Mutating a nanobody against G/U mismatch-specific DNA glycosylase

The target was a bacterial G/U mismatch-specific DNA glycosylase.

Target sequence: MPAPVSGRQPMQSARNARTSAAKSGNHRGDGLPDILAPGLDVVFCGINPGRRAVASGHHFDGRGNRFWRVLFLAGFTPVSMTPAQDRLLPALGCGLTTVVGRATASASELAAHEFAAAAEGFVAKIRACGPRHLAFLGKAAYAGMTGRQELAWGRQAEPFAGAQAWVLPNPSGLNRAFSLDDLVAAYKALRVASASGPAKRP

Starting nanobody, numbered sequentially along the chain: QVQLQESGGGLVEAGGSLRLSCLGSGLISDLVTIGWFRQAPGKEREFVASIIQLRGSTNYADSVKGRFTISRDNAKNTVYLQMSSLKPEDTAVYYCAGVDLEVEWVWGQGTQVTVSS

Modelled complex:
């Protein structure tokens, strides 16, 4: 005789579904779990996870990636955190996500249609947690989500999914167009803006 | 694990005010962020307001900025949402939610707010 689920209350099932939905909001597909929370100051959004990051379960866990050092030098974190400490970011008002959930060795492996397919879900995810600032790490992610071809670095004129949008240089060590100092300057501009209040208000 | 329970919902005329309360069964100060969300019938749940606990900073959705105020009283283990200048489009089920140090979400059961025209 199959075991019945009669011990489950109807309201318990609804409550459990909502809890699962919240956990799903911090997890993108079969890749790297998002680090999101209610109304963060800044959410950083990479293009997609690298294979090492997915294998470890931690964001920006690639050799030579400068993200964690840049966050520290720009003033987002009190120390240069390791990838294993990524879950501590919400206590500091920051979160992490990606536009596309599929892991690759290089973002150049992504097809244009993967960005288009991800756009609706990405907008919904950002609206669901409501960050003040959303920083796309590289022009490709922002272009893929907005369809815009003419892109400037820094703060964008139009909000994205209710957040003040920023386009910042990709922190990968493979991004030789930007020195560590260049990255720190760009990220510090966001740090200063995020310390002063809601993005949509000013 | 902290559990959250909302109260204070009800029917109110447009232009009126209402205060929602979110009471914790464990210490709300153990959550790194806590805030309010709402869901109108047939719509996606949306962010309303939040507190980042250690920093004490607050964030608001544009649609409520200037009209709603989030606050906390750790001695009463409660977070509040003071709503004023209410509009019919504020009609929704309002949820309290937060995230702990493990980035695990906790949600309340919701309280109905209905704003009549």
């Amino acid at each position: 005789m199959p075991a019945p689920v009669s011990g489950r209350q109807p309201m318990q099932s609804a409550r459990n579904a909502r809890t699962s939905a919240a956990k799903s909001g911090n997890h993108r597909g079969d890749g790297l779990p998002d680090i999101l929370a209610p109304g963060l100051d800044v959410v950083f959004c990479g293009i997609n996870p690298g294979r090492r990051a997915v294998a470890s379960g931690h964001h920006f866990d690639g050799r030579g990636n400068r993200f964690w050092r840049v966050l520290f030098l720009a003033g987002f974190t009190p120390v240069s955190m390791t990838p294993a400490q990524d879950r501590l970011l919400p206590a500091l008002g920051c979160g992490l996500t990606t536009v596309v959930g599929r892991a690759t060795a290089s973002a150049s492996e992504l097809a244009a249609h993967e960005f288009a397919a991800a756009a609706e879900g990405f907008v919904a995810k950002i609206r669901a947690c409501g960050p003040r600032h959303l920083a796309f790490l590289g022009k490709a992610a922002y272009a893929g989500m907005t369809g815009r071809q003419e892109l400037a670095w820094g703060r964008q004129a139009e909000p994205f999914a209710g957040a003040q949008a920023w386009v910042l240089p990709n922190p990968s060590g493979l991004n030789r167009a930007f020195s560590l100092d260049d990255l720190v300057a760009a990220y510090k501009a966001l740090r200063v803006a995020s310390a002063s209040g809601p993005a949509k208000r000013p | 694990q902290v559990q959250l329970q909302e109260s204070g919902g009800g029917l109110v005329e447009a232009g009126g005010s209402l205060r929602l309360s979110c009471l914790g069964s464990g210490l709300i100060s153990d959550l790194v962020t806590i805030g309010w969300f709402r869901q109108a019938p047939g719509k996606e749940r949306e962010f309303v307001a939040s507190i980042i606990q250690l920093r004490g900073s607050t964030n608001y959705a544009d649609s409520v900025k200037g009209r709603f105020t989030i606050s906390r009283d750790n001695a009463k283990n409660t977070v509040y949402l003071q709503m004023s200048s209410l509009k019919p489009e504020d009609t929704a089920v309002y949820y309290c939610a937060g995230v702990d140090l493990e980035v695990e979400w906790v949600w309340g059961q919701g309280t109905q707010v209905t704003v009549s025209s």

All structures and binding outcomes here were computed predictions, with no affinity measurements behind them.

The first mutant combined V32A, S50W, N59D and E102Y in the nanobody and was predicted to weaken binding greatly against the starting design, which remained the reference. In CDR2, S50 and N59 had both hydrogen-bonded to the backbone of target G39, and N59 also to target D41. The mutant could not be placed with confidence, but tryptophan may have been too large to lie against that loop, and aspartate would have faced another negative charge.

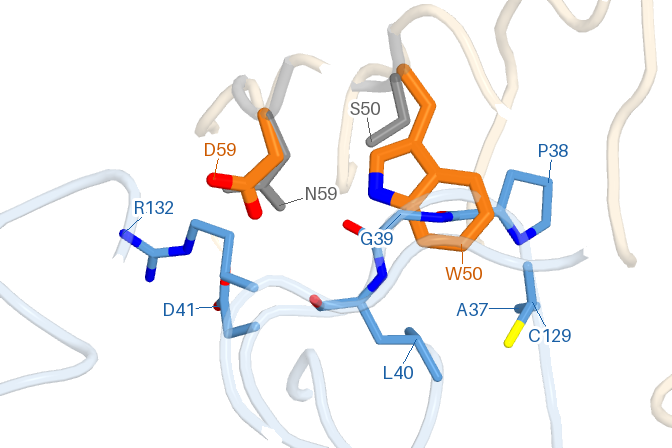
S50W and N59D overlaid on the reference pose near target P38, G39 and D41, with old side chains gray, new ones orange and target residues blue. Each close-up shows one of several predicted models, with close polar atoms joined by dashes; the discussion ignores those that don't recur across predictions.

I52W, N59Q, L101D and W105Q together were predicted to be strongly deleterious. In the reference, W105 of CDR3 lay across target L36, A37 and P38 and hydrogen-bonded to the L36 backbone, while I52 of CDR2 sat against target G93. No reliable pose emerged. Giving up the broad indole surface was a plausible cost, though it could not be separated from the other changes.

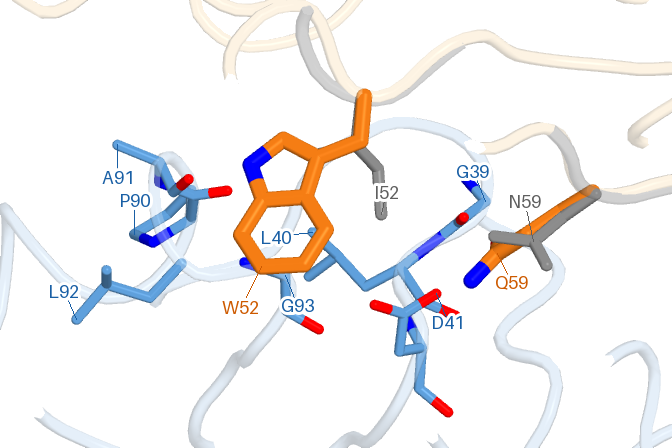
I52W and N59Q overlaid on the reference pose beside target G39, D41 and G93.

Pairing V32I with S50Y was predicted to weaken binding severely. V32 of CDR1 had rested on P90 and A91 in a target helix, and binder S50 had fitted against target P38 and G39. The mutant's placement was uncertain, but a phenol ring in place of a small, hydrogen-bonded serine seemed a likelier problem than an extra carbon at position 32.

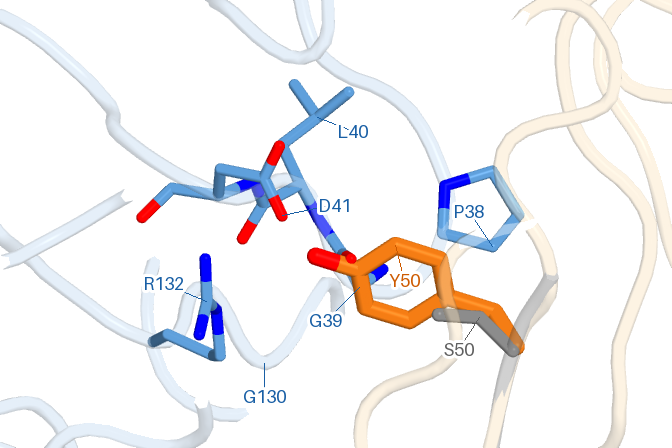
S50Y overlaid on the reference pose near target P38, G39 and D41.

The CDR2 mutations I52Y and L54K were predicted to be highly deleterious. The original aliphatic side chains had met target G93 and A91, respectively, and the mutant had no dependable binding mode. Such small, uncharged target residues may offer little to a bulky tyrosine or a charged lysine.

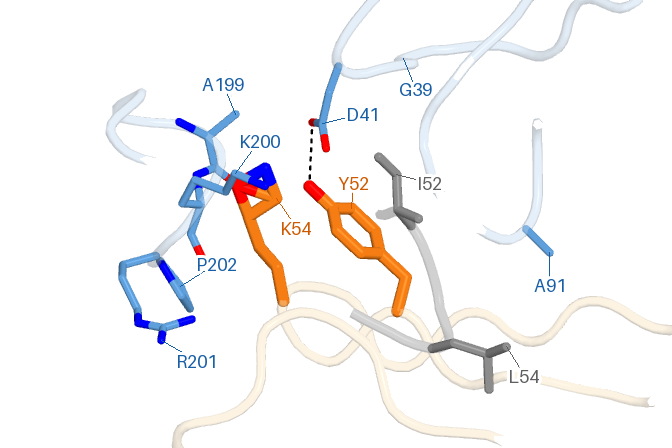
I52Y and L54K with target G39, D41, A91 and A199 to P202.

R55I with E102L was predicted to strengthen binding, and this mutant became the reference. R55 of CDR2 had formed a salt bridge with target D41 and a hydrogen bond to the backbone of target L92, but it also lay near the target's positively charged R191. Isoleucine kept the packing against L92 and made a backbone hydrogen bond to target R201, while binder S57 picked up a hydrogen bond to D41. Relief of charge repulsion may have helped. Position 102 in CDR3 only grazed target R87 before and after, although a contribution from it could not be excluded.

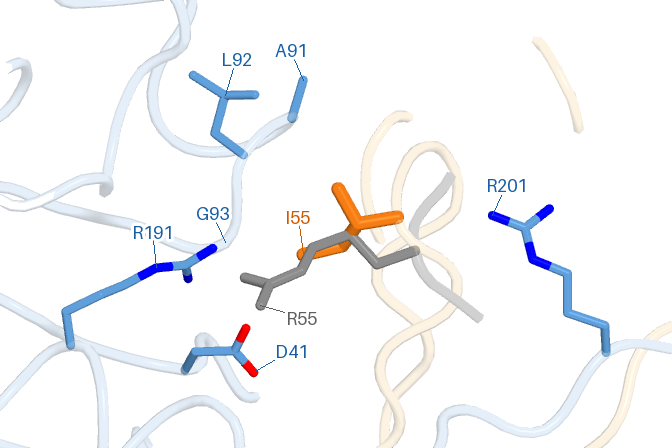
R55I among target D41, L92, R191 and R201.

On this background, S50Y and I55T were predicted to weaken binding sharply, and the complex could not be modelled confidently. Tyrosine again removed the serine hydroxyl beside target G39, and threonine offered less nonpolar surface to target L92. The result fitted a lack of room at binder position 50, without isolating it.

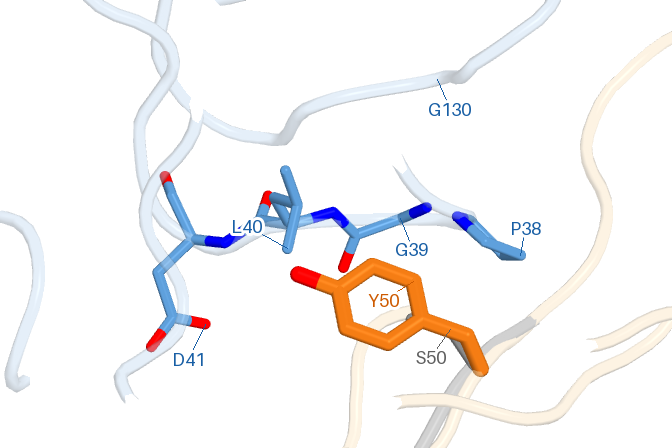
S50Y overlaid on the reference pose beside target P38, G39 and G130.

A mutant carrying I52N and W105Y was predicted to be strongly deleterious. In the reference, binder I52 touched target L40 and G93, and W105 covered target G25, L36 to P38 and C129. With no trustworthy pose, the explanation was an inference: asparagine put a polar group into a nonpolar contact, and tyrosine probably could not reproduce both the indole's packing and its hydrogen bond to the L36 backbone.

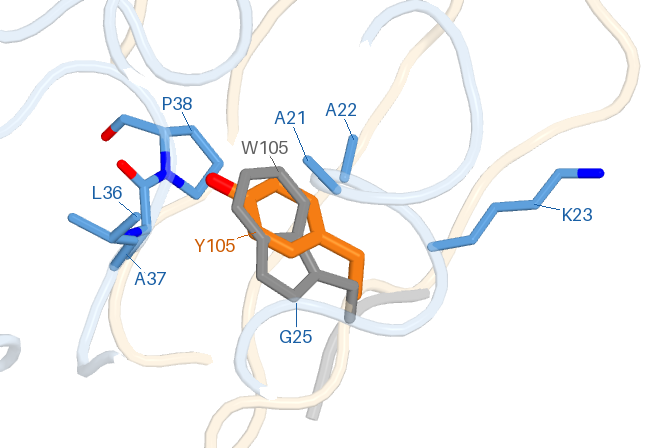
W105Y overlaid on the reference pose near target G25, L36, A37 and P38.

L102V alone was predicted to weaken binding greatly. Both leucine and valine merely brushed target R87, and the mutant even gained contacts, from binder S50 to target P38 and from binder W107 to target M11. The contacts did not explain this result.

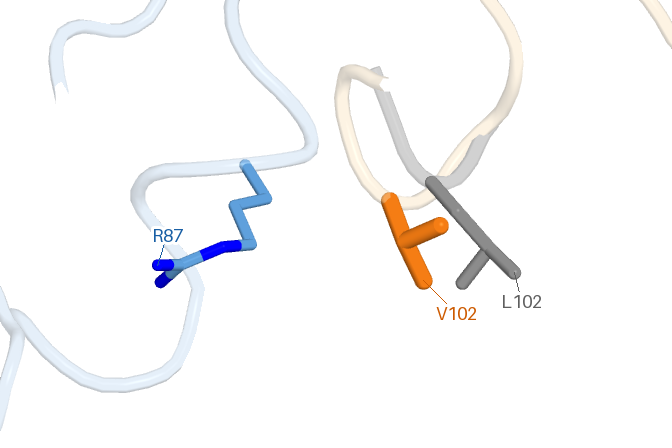
L102V beside target R87.

The combination of G56D, N59R, V99S and L102N was predicted to be highly deleterious and gave no convincing complex. Binder N59 had hydrogen-bonded to target G39 and D41 while lying against target R132, so arginine there may have disrupted those bonds and brought like charges together. In CDR3, serine would also have given up some of V99's nonpolar contact with target A37 and P38.

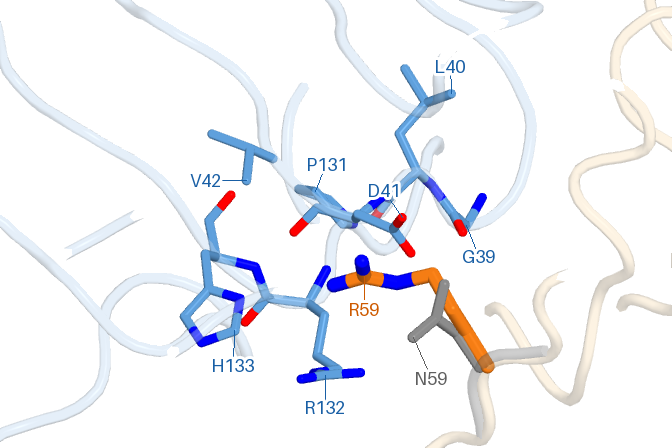
N59R overlaid on the reference pose near target G39, D41 and R132.

Q53V with A97D was predicted to weaken binding, though less drastically. Binder position 53 had no consistent target contact in either form. At the base of CDR3, A97 had scarcely reached target P38, whereas aspartate formed a salt bridge with target R18, which binder W107 now touched too. The pose shifted, and binder W105 lost both its packing and its hydrogen bond with target L36. The new salt bridge apparently did not make up for that loss.

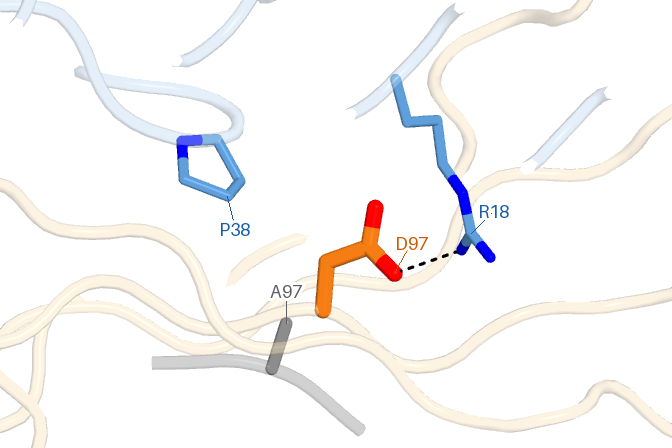
A97D with target R18 and P38.

The single mutation V103A was predicted to be strongly deleterious. This CDR3 valine had packed against target I35 and R87, with its backbone hydrogen-bonded to target N26. The mutant could not be positioned reliably. Since alanine can in principle make the same backbone bond, the missing methyl groups were the likelier cause, through lost packing or a change in loop shape.

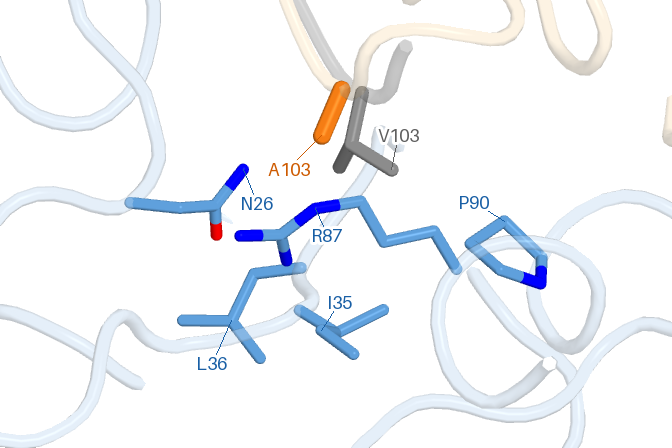
V103A overlaid on the reference pose near target N26, I35 and R87.

Replacing two binder glycines, through G35D and G56R, was predicted to weaken binding severely. G35 had made only glancing contact with target P38, and G56 with target A199 to R201, so there was little interaction to lose. No reliable pose was available to explain the outcome. Charged side chains may have lacked room, or the binder may have needed glycine's backbone freedom.

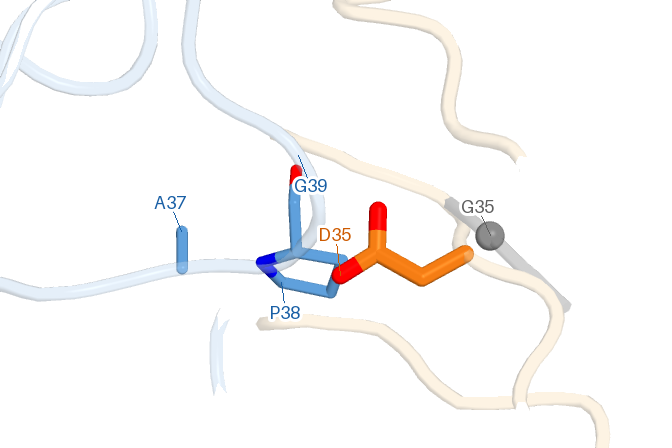
G35D overlaid on the reference pose beside target A37, P38 and G39.

Taken together, G35L, N59T, A97W and W105F were predicted to be highly deleterious, leaving the binding mode unresolved. Phenylalanine lacked the indole NH for bonding to the backbone of target L36, and threonine may have been too short to reach both target G39 and D41. Larger side chains at binder positions 35 and 97 could also have crowded target P38.

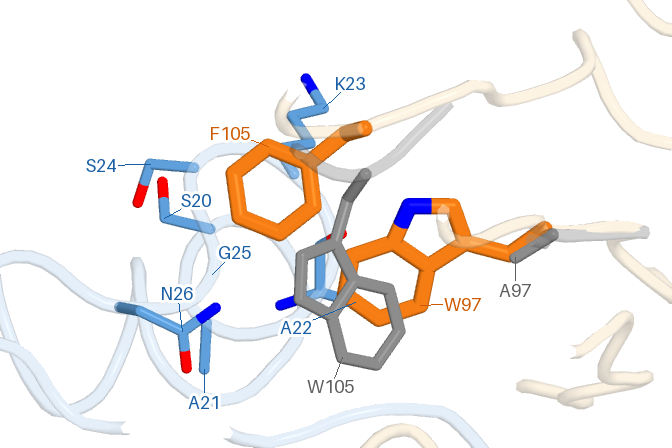
W105F and A97W overlaid on the reference pose near target S20 to N26.

S57R by itself was predicted to be beneficial and was carried into the new reference. In CDR2, the serine's hydrogen bond to target D41 became a salt bridge, and the longer side chain packed against target D41 and A195. The pose shifted, binder V32 lost contact with target P90, and the arginine came near the like charges of target R132 and R191. Pairing with D41 apparently outweighed those costs, so a nearby positive charge did not in itself rule out arginine.

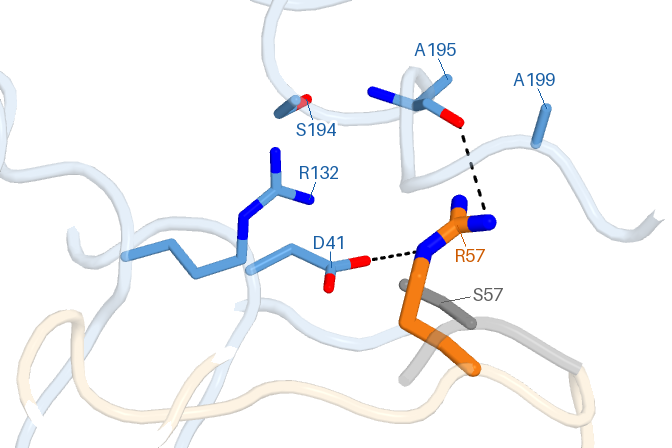
S57R with target D41, R132 and A195.

The set T33S, S50G, L54I and G98L was predicted to weaken binding greatly. Binder position 33 traded its contact with target A37 for packing on target P38 and a hydrogen bond to its backbone. I54 kept the contact with target A91, L98 made no steady contact, and binder V32 and F47 gained some packing. G50, however, lost the serine's contacts with target P38 and G39, including the hydrogen bond. That was the clearest loss, suggesting that position 50 needed more than small size, although the other mutations may have shared the blame.

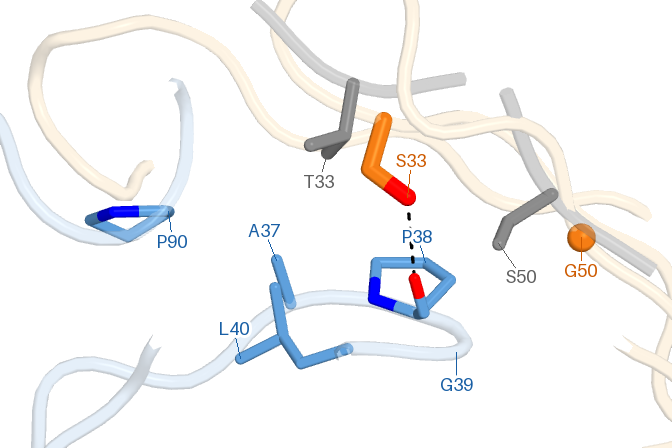
T33S and S50G beside target A37, P38 and G39.

V32P, T33N, I34V and L101V were together predicted to strengthen binding, and all four entered the reference. In CDR1, N33 kept the threonine's contact with target A37 and also reached target P90, packing against it and hydrogen-bonding to its backbone. P32 stayed on target A91, V34 lightly touched target P38, and V101 of CDR3 remained at the fringe of target R87. As the pose shifted, framework F47 gained target P38, and binder I52 exchanged target L40 for A91. Asparagine linking the target's loop and helix was an attractive explanation, but no mutant tested it alone.

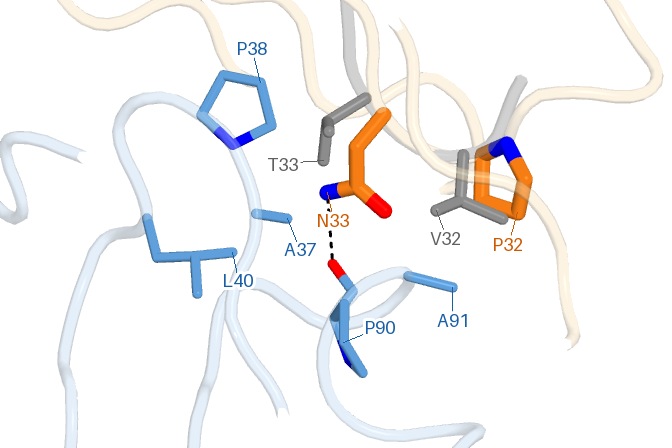
T33N and V32P with target A37, P90 and A91.

Introducing I55R, R57S, V99A and L102D was predicted to be strongly deleterious, and no well-defined complex resulted. The first two restored the starting CDR2 residues, removing R57's salt bridge with target D41 and returning a charge to the position beside target L92. Alanine probably also covered target A37 and P38 less well than V99 had.

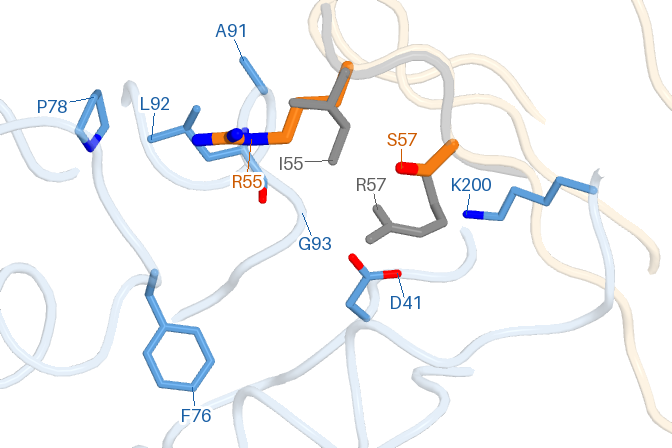
I55R and R57S overlaid on the reference pose near target D41, A91 and L92.

The best design overall carried V32P, T33N, I34V, R55I, S57R, L101V and E102L. It was predicted to bind far more strongly than the starting nanobody, with a confidently modelled interface.

Final sequence: QVQLQESGGGLVEAGGSLRLSCLGSGLISDLPNVGWFRQAPGKEREFVASIIQLIGRTNYADSVKGRFTISRDNAKNTVYLQMSSLKPEDTAVYYCAGVDVLVEWVWGQGTQVTVSS

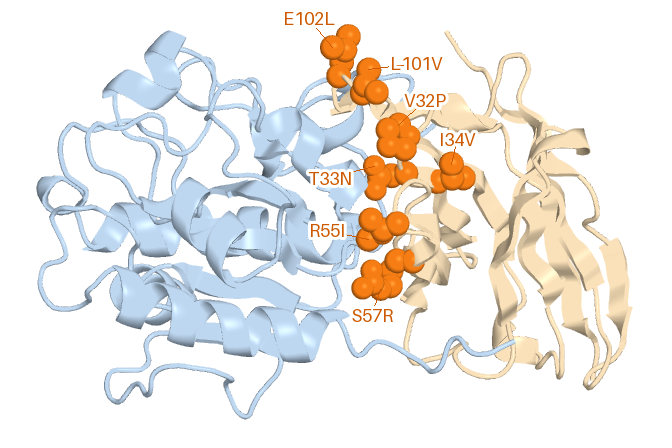
The whole final complex, with the target pale blue, the binder pale orange and the side chains that differ from the start as orange spheres.

The predictions favored a binder that held the target's I35 to D41 stretch and neighboring P90 to G93 segment through close packing and hydrogen bonds to exposed backbone. In CDR3, that meant tryptophan at 105 across target L36 to P38, with valines at 99 and 103 supplying nonpolar contact, supported by framework F37 and F47. In CDR2, it meant serine at 50 and asparagine at 59 for the backbone of target G39, aliphatic residues at 52, 54 and 55 along target A91 to G93, and arginine at 57 for target D41. In CDR1, proline at 32 and asparagine at 33 were favored as part of a group of mutations.

Single mutants directly supported binder R57, V103 and, for reasons the contacts did not reveal, leucine over valine at 102. The other warnings came from combined mutations and were less certain: the predictions disfavored aromatic rings at binder positions 50 and 52, glycine at 50, larger or charged residues at 35, 56 and 97, and the replacements tried for N59, V99 and W105. New contacts elsewhere did not improve predicted binding in mutants that lost a hydrogen bond to the backbone of target L36 or G39.